# A minibinder against the heme-degrading monooxygenase HmoB

A phenylalanine in a loop near the C-terminus of HmoB, a heme-degrading monooxygenase from Bacillaceae, lay where two helices of a 66-residue minibinder met the target.

Target sequence: MREASIVEIIEPLAVKGLIMQGETNKHQYIEEKIAHPAAKHYVIFSETGEFSETGYVVINNIPVTEEGRGDFEERFQNRAQLVETEPGFQAIRILRPLNDDTYAVMTVWDDEESFQNWQKSKSYENAHKKRGTQQALTPTIFPRKSFVTTFSATLSE

Starting binder: TYEEYASMTLDELWELRDSLMEEYEAKKADDGEDDEDTQELKELVEIANEVIFEYLRNFGYYYYNQ

This is the structural model for those sequences.
């Protein structure tokens, strides 16, 4: 499995990656391990699609305890619907953290509207979903609540 | 109970889950893990976590319910 790095930057590093502009700061997503003191390192344990020259990035940041990692990864990979068929989808990366406890579930879209359209369709499906016969998740799986970060992105060279 | 939790927003669920977890830990400390009431609270935490996980797997619930 490939490694990835996310690093807060002021100026783009001289390495191929997504330059991600957030509301208050800028990050670079790089699909290799880099020797940078501020970099967060990940294993890419699931990936689909390729980045276009520009995009809208959404990261679901999900803290997971060490004892919960097995349950999290198994269930997250068993998706009922492939997001790659959604209009405007570019890529998905599911990132296992190496420095801390927070998974990064990253999706990249042509624009914010494409992401919002996917949210509307998925929200409707989930509102009608009933509990199945799934194995219980460990009660300690989530040490803190999740949060979403969003970015306007350009692919660097 | 699952259906009841599944009708809540993700923010409401996180608050509920944290409250249930606090109750579970307190009951466990007072009466032990094997206590019937402790096990009931544990089950409620597990159900809340399951509903939360479904929201997290499908980004749409998170943004739509904010």
């Amino acid at each position: 499995m490939r490694e990835a790095s996310i690093v807060e930057i002021i100026e783009p590093l001289a390495v191929k990656g997504l330059i991600m502009q957030g509301e208050t700061n800028k990050h670079q997503y790089i699909e290799e391990k880099i020797a940078h003191p501020a970099a967060k390192h990940y294993v890419i344990f699931s990936e689909t699609g390729e980045f276009s020259e520009t995009g809208y990035v959404v990261i679901n940041n999900i803290p997971v305890t060490e004892e919960g990692r097995g349950d999290f990864e198994e269930r997250f990979q068993n998706r009922a619907q492939l997001v790659e068929t959604e209009p405007g989808f570019q890529a998905i990366r599911i990132l296992r953290p190496l420095n801390d406890d927070t998974y990064a579930v990253m999706t990249v879209w042509d624009d914010e509207e494409s992401f919002q359209n996917w949210q509307k369709s998925k929200s409707y499906e989930n509102a009608h979903k009933k509990r199945g016969t799934q194995q219980a998740l460990t009660p300690t799986i989530f040490p803190r609540k999740s949060f979403v970060t969003t970015f306007s992105a350009t692919l660097s060279e | 109970t699952y259906e009841e939790y599944a009708s809540m927003t993700l923010d409401e669920l996180w608050e509920l889950r944290d409250s249930l977890m606090e109750e579970y830990e307190a009951k466990k400390a007072d009466d032990g893990e094997d206590d019937e009431d402790t096990q009931e609270l544990k089950e409620l935490v597990e159900i809340a976590n399951e509903v939360i996980f479904e929201y997290l797997r499908n980004f749409g619930y998170y943004y739509y319910n904010q």

That residue, target Phe142, touched binder helices 2 and 3. Helix 3 also crossed the target helix bearing Arg75, Phe76 and Arg79, and the binder's tail put Phe59 against target Val105, Thr107 and Trp118. All structures and changes in binding were computed, and none was checked by experiment. Each variant was made from, and compared with, the best design so far, the incumbent.

## Helix 3 and its junction with the tail

The first variant combined p.Glu25Leu, p.Arg57Leu, p.Asn58Ser and p.Tyr62Glu, and the modelled interface improved. Binder Arg57 had sat near the like-charged target Lys129, whereas leucine lay against target Phe76 and Arg79. Ser58 exchanged a hydrogen bond to target Asn126 for a backbone bond to Gln119, while positions 25 and 62 made no lasting contact. Relief of repulsion may have helped, but the pose shifted and no mutation was isolated. All four were carried forward.

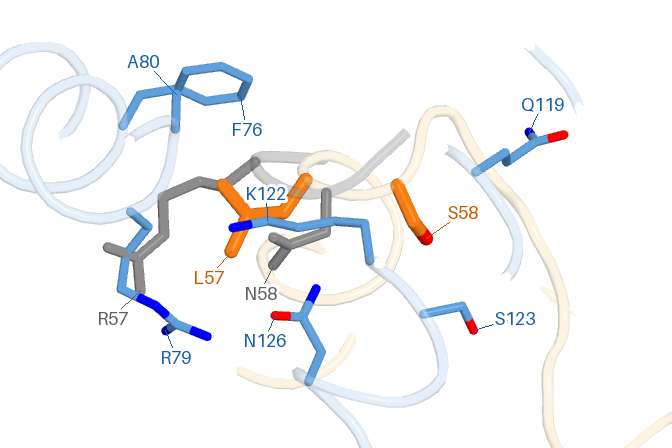
Binder p.Arg57Leu and p.Asn58Ser, old side chains gray and new orange, with target Phe76, Arg79, Gln119 and Asn126 in blue. The close-ups each come from a single predicted structure, whose polar contacts are dashed; only those that persist from model to model count as bonds in the text.

With p.Glu54Asn, the predicted effect was neutral. This helix 3 position lost its salt bridge to target Arg79 and its contact with Arg131 but kept a backbone bond to Asn126, suggesting that the charge contributed little. Glu54 stayed.

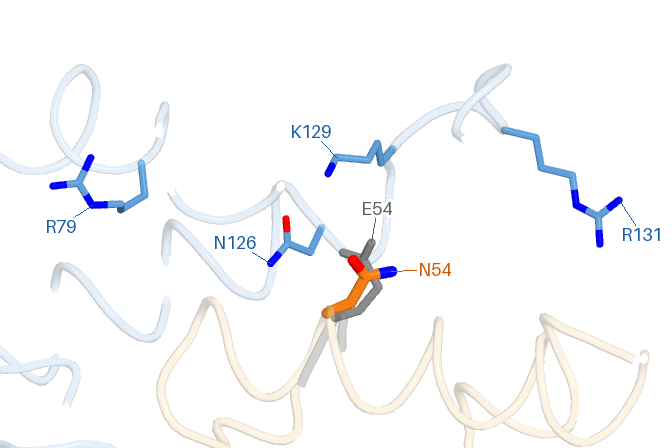
Binder p.Glu54Asn beside target Arg79, Asn126 and Arg131.

The mutation p.Ile52Thr left the modelled interaction about as strong. Threonine, branched like isoleucine but smaller and more polar, still reached target Phe142, which apparently sufficed. The incumbent stood.

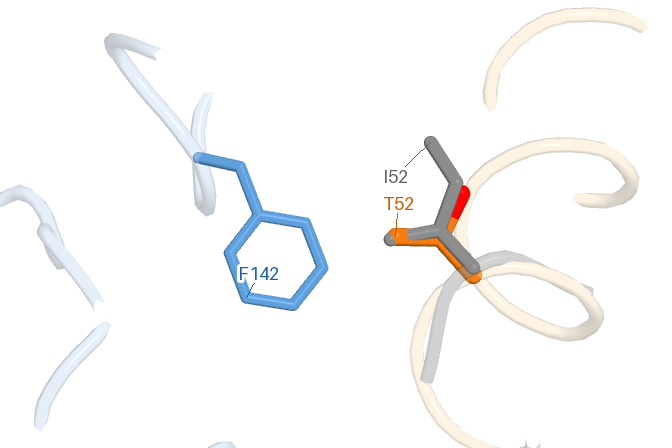
Binder p.Ile52Thr with target Phe142.

Together, p.Phe53Met, p.Leu57Lys, p.Tyr63Ala and p.Tyr64Lys made little difference to the modelled interface and were not kept. Methionine covered target Arg75, Phe76 and Leu137 as the ring had, and lysine preserved the contacts with Phe76 and Arg79. The tail tyrosines' contacts around target Ala127 disappeared, so they were either dispensable or offset by the other changes.

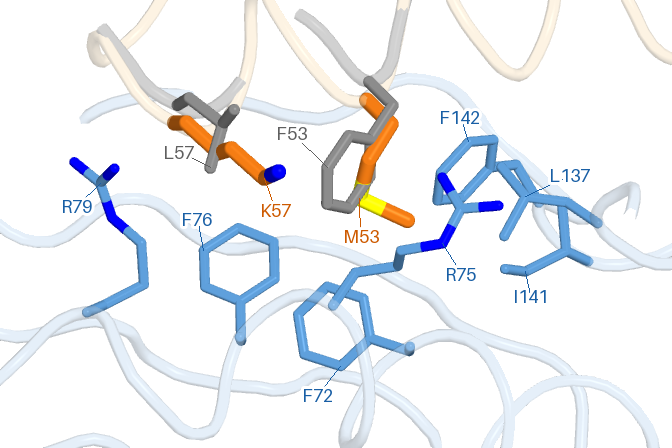
Binder p.Phe53Met and p.Leu57Lys among target Arg75, Phe76, Arg79 and Leu137.

## The tail and the target's strands

For p.Arg17Phe, p.Glu46Leu, p.Phe53Met and p.Phe59Lys, the predicted effect was strongly negative. Binder Phe59 had occupied a pocket lined by target Val58, Ile59, Asn60, Val105, Thr107, Phe115 and Trp118; lysine made only a backbone bond to Asn60. Binder position 17 also lost its bond to the target Phe142 backbone, and the binder adopted a different pose. A charge probably suited that largely nonpolar pocket poorly, though its share of the loss was not isolated.

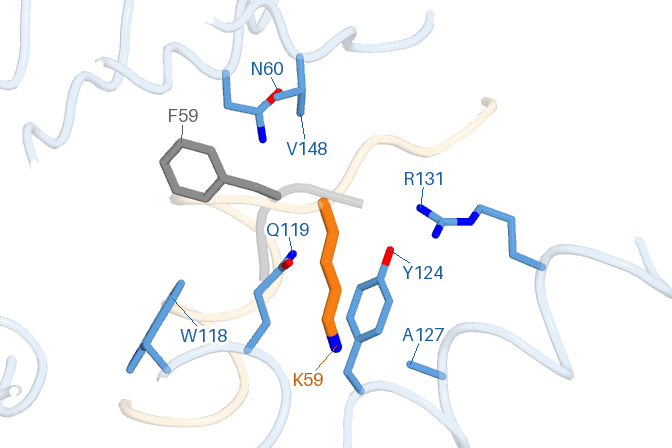
Binder p.Phe59Lys with target Asn60, Trp118 and Gln119.

The modelled interaction got weaker with p.Phe59Tyr alone. In a shifted pose, tyrosine retained target Val105, Thr107 and Trp118 but lost the rest of the pocket and the backbone bond to Gln119. The added hydroxyl seemed hard to accommodate where phenylalanine had sat.

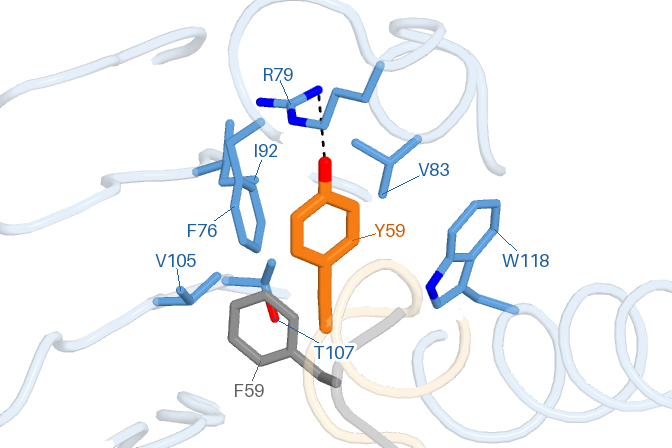
Binder p.Phe59Tyr near target Val105, Thr107 and Trp118, with the old binder laid onto the new pose.

With p.Phe59Trp, the modelled interface deteriorated. The indole reached target Phe76 but gave up Val58 through Asn60, Phe115 and Gln119, and binder Leu56 lost its backbone bond to target Asn60. The pocket appeared to select for shape as well as aromatic character, and Phe59 stayed.

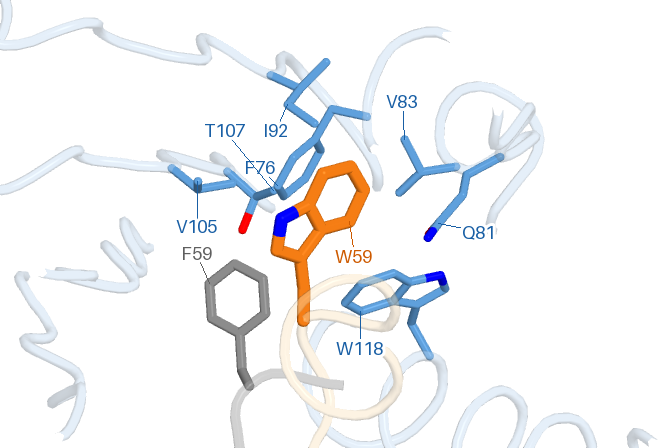
Binder p.Phe59Trp among target Phe76, Val105, Thr107 and Trp118.

## The C-terminal half of helix 3

Introducing p.Leu56Ile left the modelled interaction essentially unchanged. Both isomers lay against target Ile62 and Phe142 and made the backbone bond to Asn60, so the position of the branch seemed unimportant. Leucine was retained.

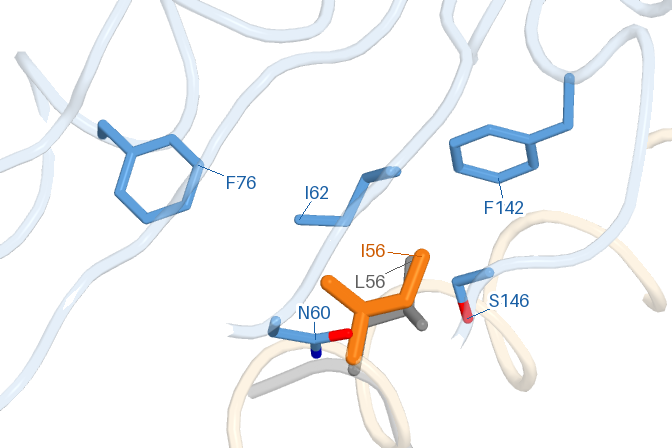
Binder p.Leu56Ile beside target Asn60, Ile62 and Phe142.

The next variant carried p.Glu46Asp, p.Glu54Arg, p.Leu57Arg and p.Phe59Thr, and the modelled interface deteriorated sharply. Asp46 still touched target Ala136, but Arg54 forfeited the salt bridge to target Arg79, Arg57 again approached target Lys129, and Thr59 merely grazed the pocket. An underfilled pocket and added positive charge beside a basic surface were both plausible causes.

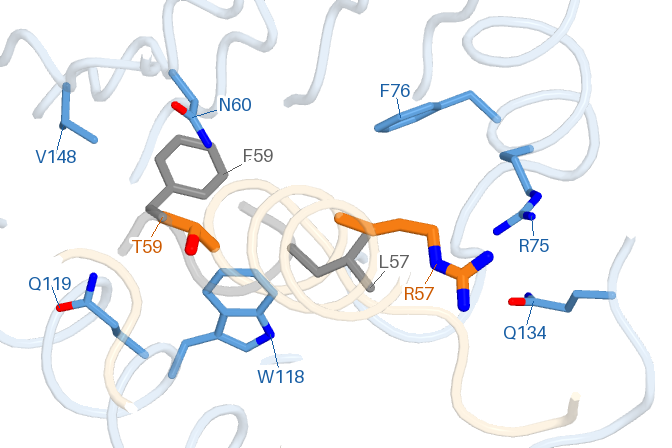
Binder p.Phe59Thr and p.Leu57Arg with target Asn60, Phe76 and Trp118.

Combining p.Thr9Ser, p.Glu54Asp, p.Leu57Tyr and p.Ser58Asn had a negative predicted effect. Loop position 9 stayed off the interface, and Tyr57 kept leucine's partners. The shorter Asp54 no longer reached the target, and Asn58 traded the backbone bond to target Gln119 for a bond to Asn126. Since losing the salt bridge at position 54 had been tolerated before, positions 57 and 58 were reasonable but unproven suspects.

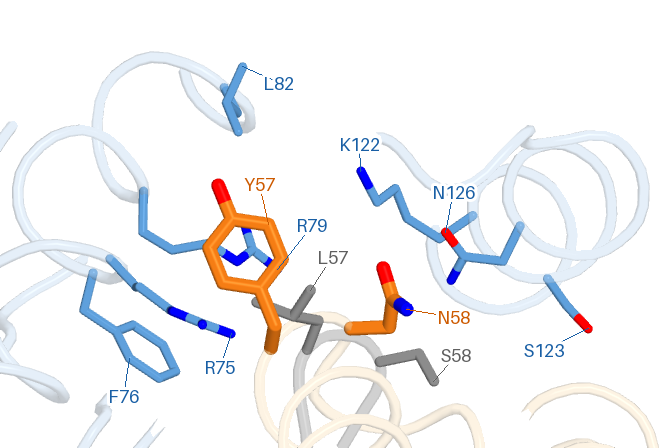
Binder p.Leu57Tyr and p.Ser58Asn near target Phe76, Arg79, Lys122 and Asn126.

## The start of helix 2

The mutation p.Leu10Phe made the modelled interaction stronger. Leucine had made no persistent contact, and the larger ring only brushed target Ser146, while binder Trp14 lost its own contact with that serine. The contacts did not explain the gain. This variant became the incumbent.

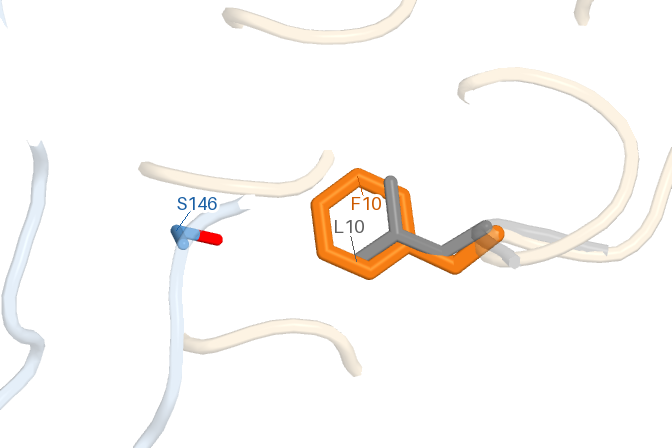
Binder p.Leu10Phe with target Ser146.

## Facing the target's helices

With p.Phe53His, the modelled interaction got much weaker. Histidine kept target Arg75, Phe76 and Leu137 and even added Phe142, but the pose shifted and binder Ser58 lost its hold on target Gln119 and Ser123. Given that methionine had been tolerated here in one combination, the position probably needed a nonpolar side chain more than a ring.

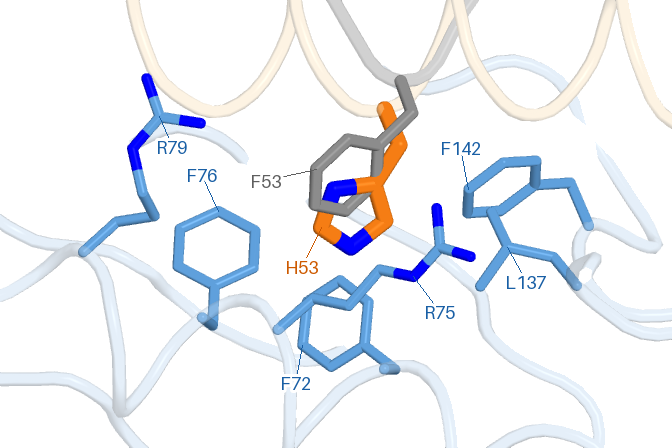
Binder p.Phe53His among target Arg75, Phe76, Leu137 and Phe142.

At the end of helix 3, p.Ser58Gln had a negative predicted effect. Glutamine preserved the backbone bond to target Gln119 but no longer rested against Lys122 and Ser123, and neighbouring binder Phe59 slipped from target Val58 and Ile59. A small residue here may have let that ring seat fully.

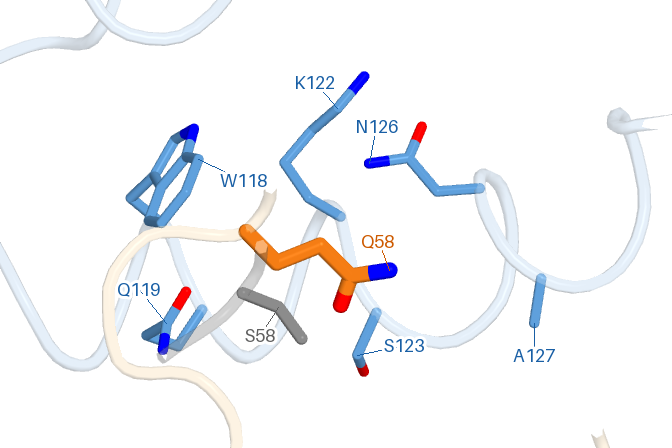
Binder p.Ser58Gln beside target Gln119, Lys122 and Ser123.

## Along the target's long loop

When p.Tyr2Leu, p.Glu3Leu, p.Tyr24Met and p.Ile52Leu were made together, the modelled interface deteriorated markedly. In helix 1, Leu2 still met target Arg131, while Leu3 lost a glancing contact with it. Met24 in helix 2 lost a similarly light touch on target Pro139, and Leu52 only skimmed target Phe142. Looser packing along this loop may have added up, but no single mutation could be blamed.

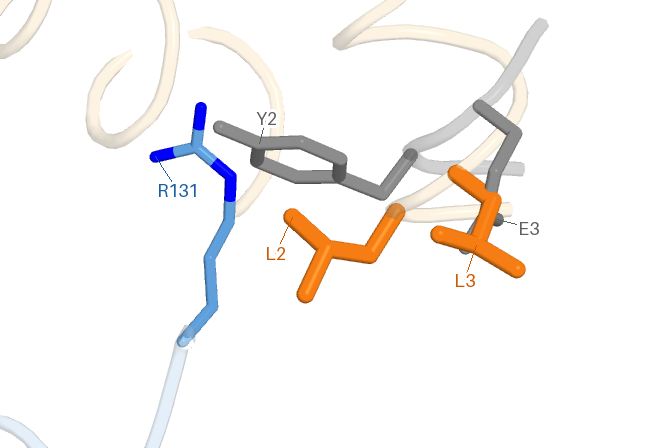
Binder p.Tyr2Leu and p.Glu3Leu with target Arg131.

The predicted effect of p.Val45Tyr, in helix 3, was strongly negative. Tyrosine kept valine's contact with target Pro139 and added a hydrogen bond to its backbone. However, binder Met21, Lys42 and Asn49 lost contact with target Thr140, Pro139 and Ile141, respectively. The bulky ring probably pushed the loop away, costing more than the new bond returned.

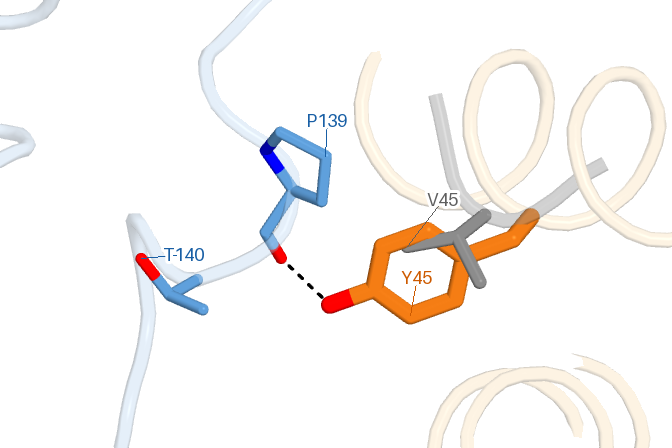
Binder p.Val45Tyr beside target Pro139 and Thr140.

## The tail pocket and the loop backbone

A variant with p.Glu3Arg, p.Phe53His, p.Phe59Val and p.Tyr61Asn gave a far weaker modelled interaction. In a different pose, His53 hydrogen-bonded to target Arg79, Val59 made only a backbone bond to target Asn60, and neither Arg3 nor Asn61 held a contact. Tyr61 had previously covered target Gln119, Lys120 and Ser123. Histidine alone had already been costly, and vacating the pocket may have contributed too.

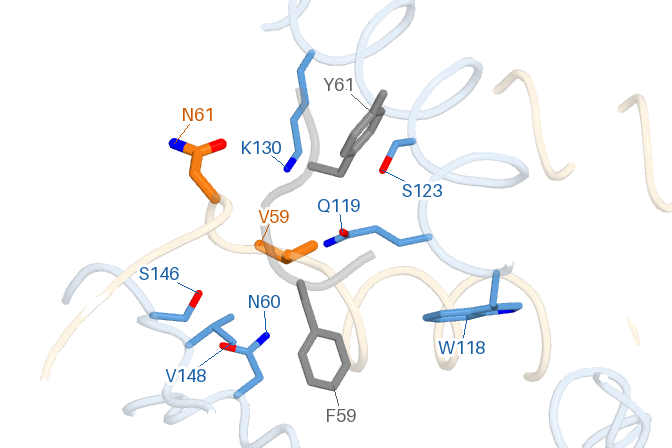
Binder p.Phe59Val and p.Tyr61Asn with target Asn60, Trp118, Gln119 and Ser123.

In helix 2, p.Arg17Lys caused the modelled interface to deteriorate. Lysine kept the charge and the hydrogen bond to the target Phe142 backbone, but it stopped packing against that residue and the pose shifted. Arginine's flat guanidinium group probably supplied a surface that lysine lacked.

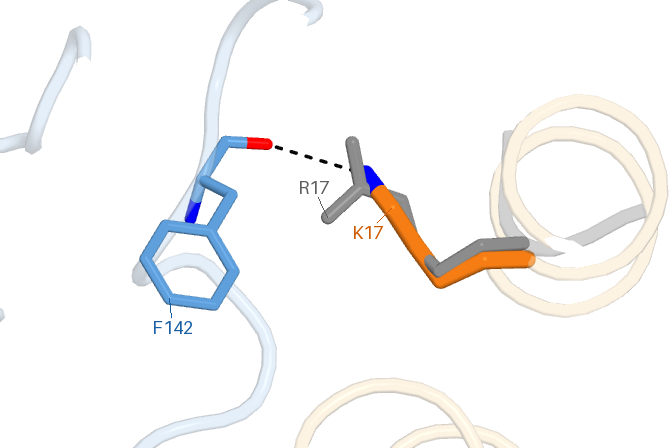
Binder p.Arg17Lys with target Phe142.

## The whole interface

The best design carried p.Leu10Phe, p.Glu25Leu, p.Arg57Leu, p.Asn58Ser and p.Tyr62Glu. Its interface was confidently predicted, and its modelled interaction was far stronger than that of the starting binder.

Final binder: TYEEYASMTFDELWELRDSLMEEYLAKKADDGEDDEDTQELKELVEIANEVIFEYLLSFGYEYYNQ

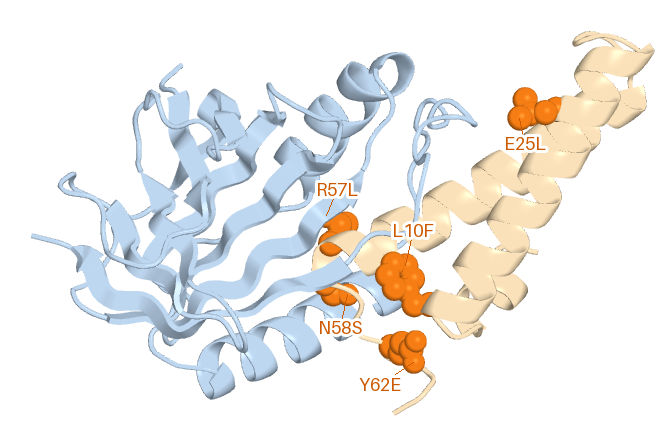
The final complex, with the target pale blue, the binder pale orange and side chains that differ from the start as orange spheres.

The predictions favored phenylalanine at binder position 59, in the pocket between the target's strands and Trp118, where even tyrosine and tryptophan fell short. They also favored a nonpolar residue at 53 against target Phe76 and Leu137, serine at 58, compact valine at 45 against target Pro139, and arginine at 17 against target Phe142. Phenylalanine at 10 helped for unclear reasons, and leucine at 57 was supported only as part of a group. Binder positions 52, 54 and 56 each tolerated a modest change. The substitutions to avoid, on these models, were a polar ring at 53, extra bulk at 45 or 58, and any of the tested replacements for Phe59 or Arg17.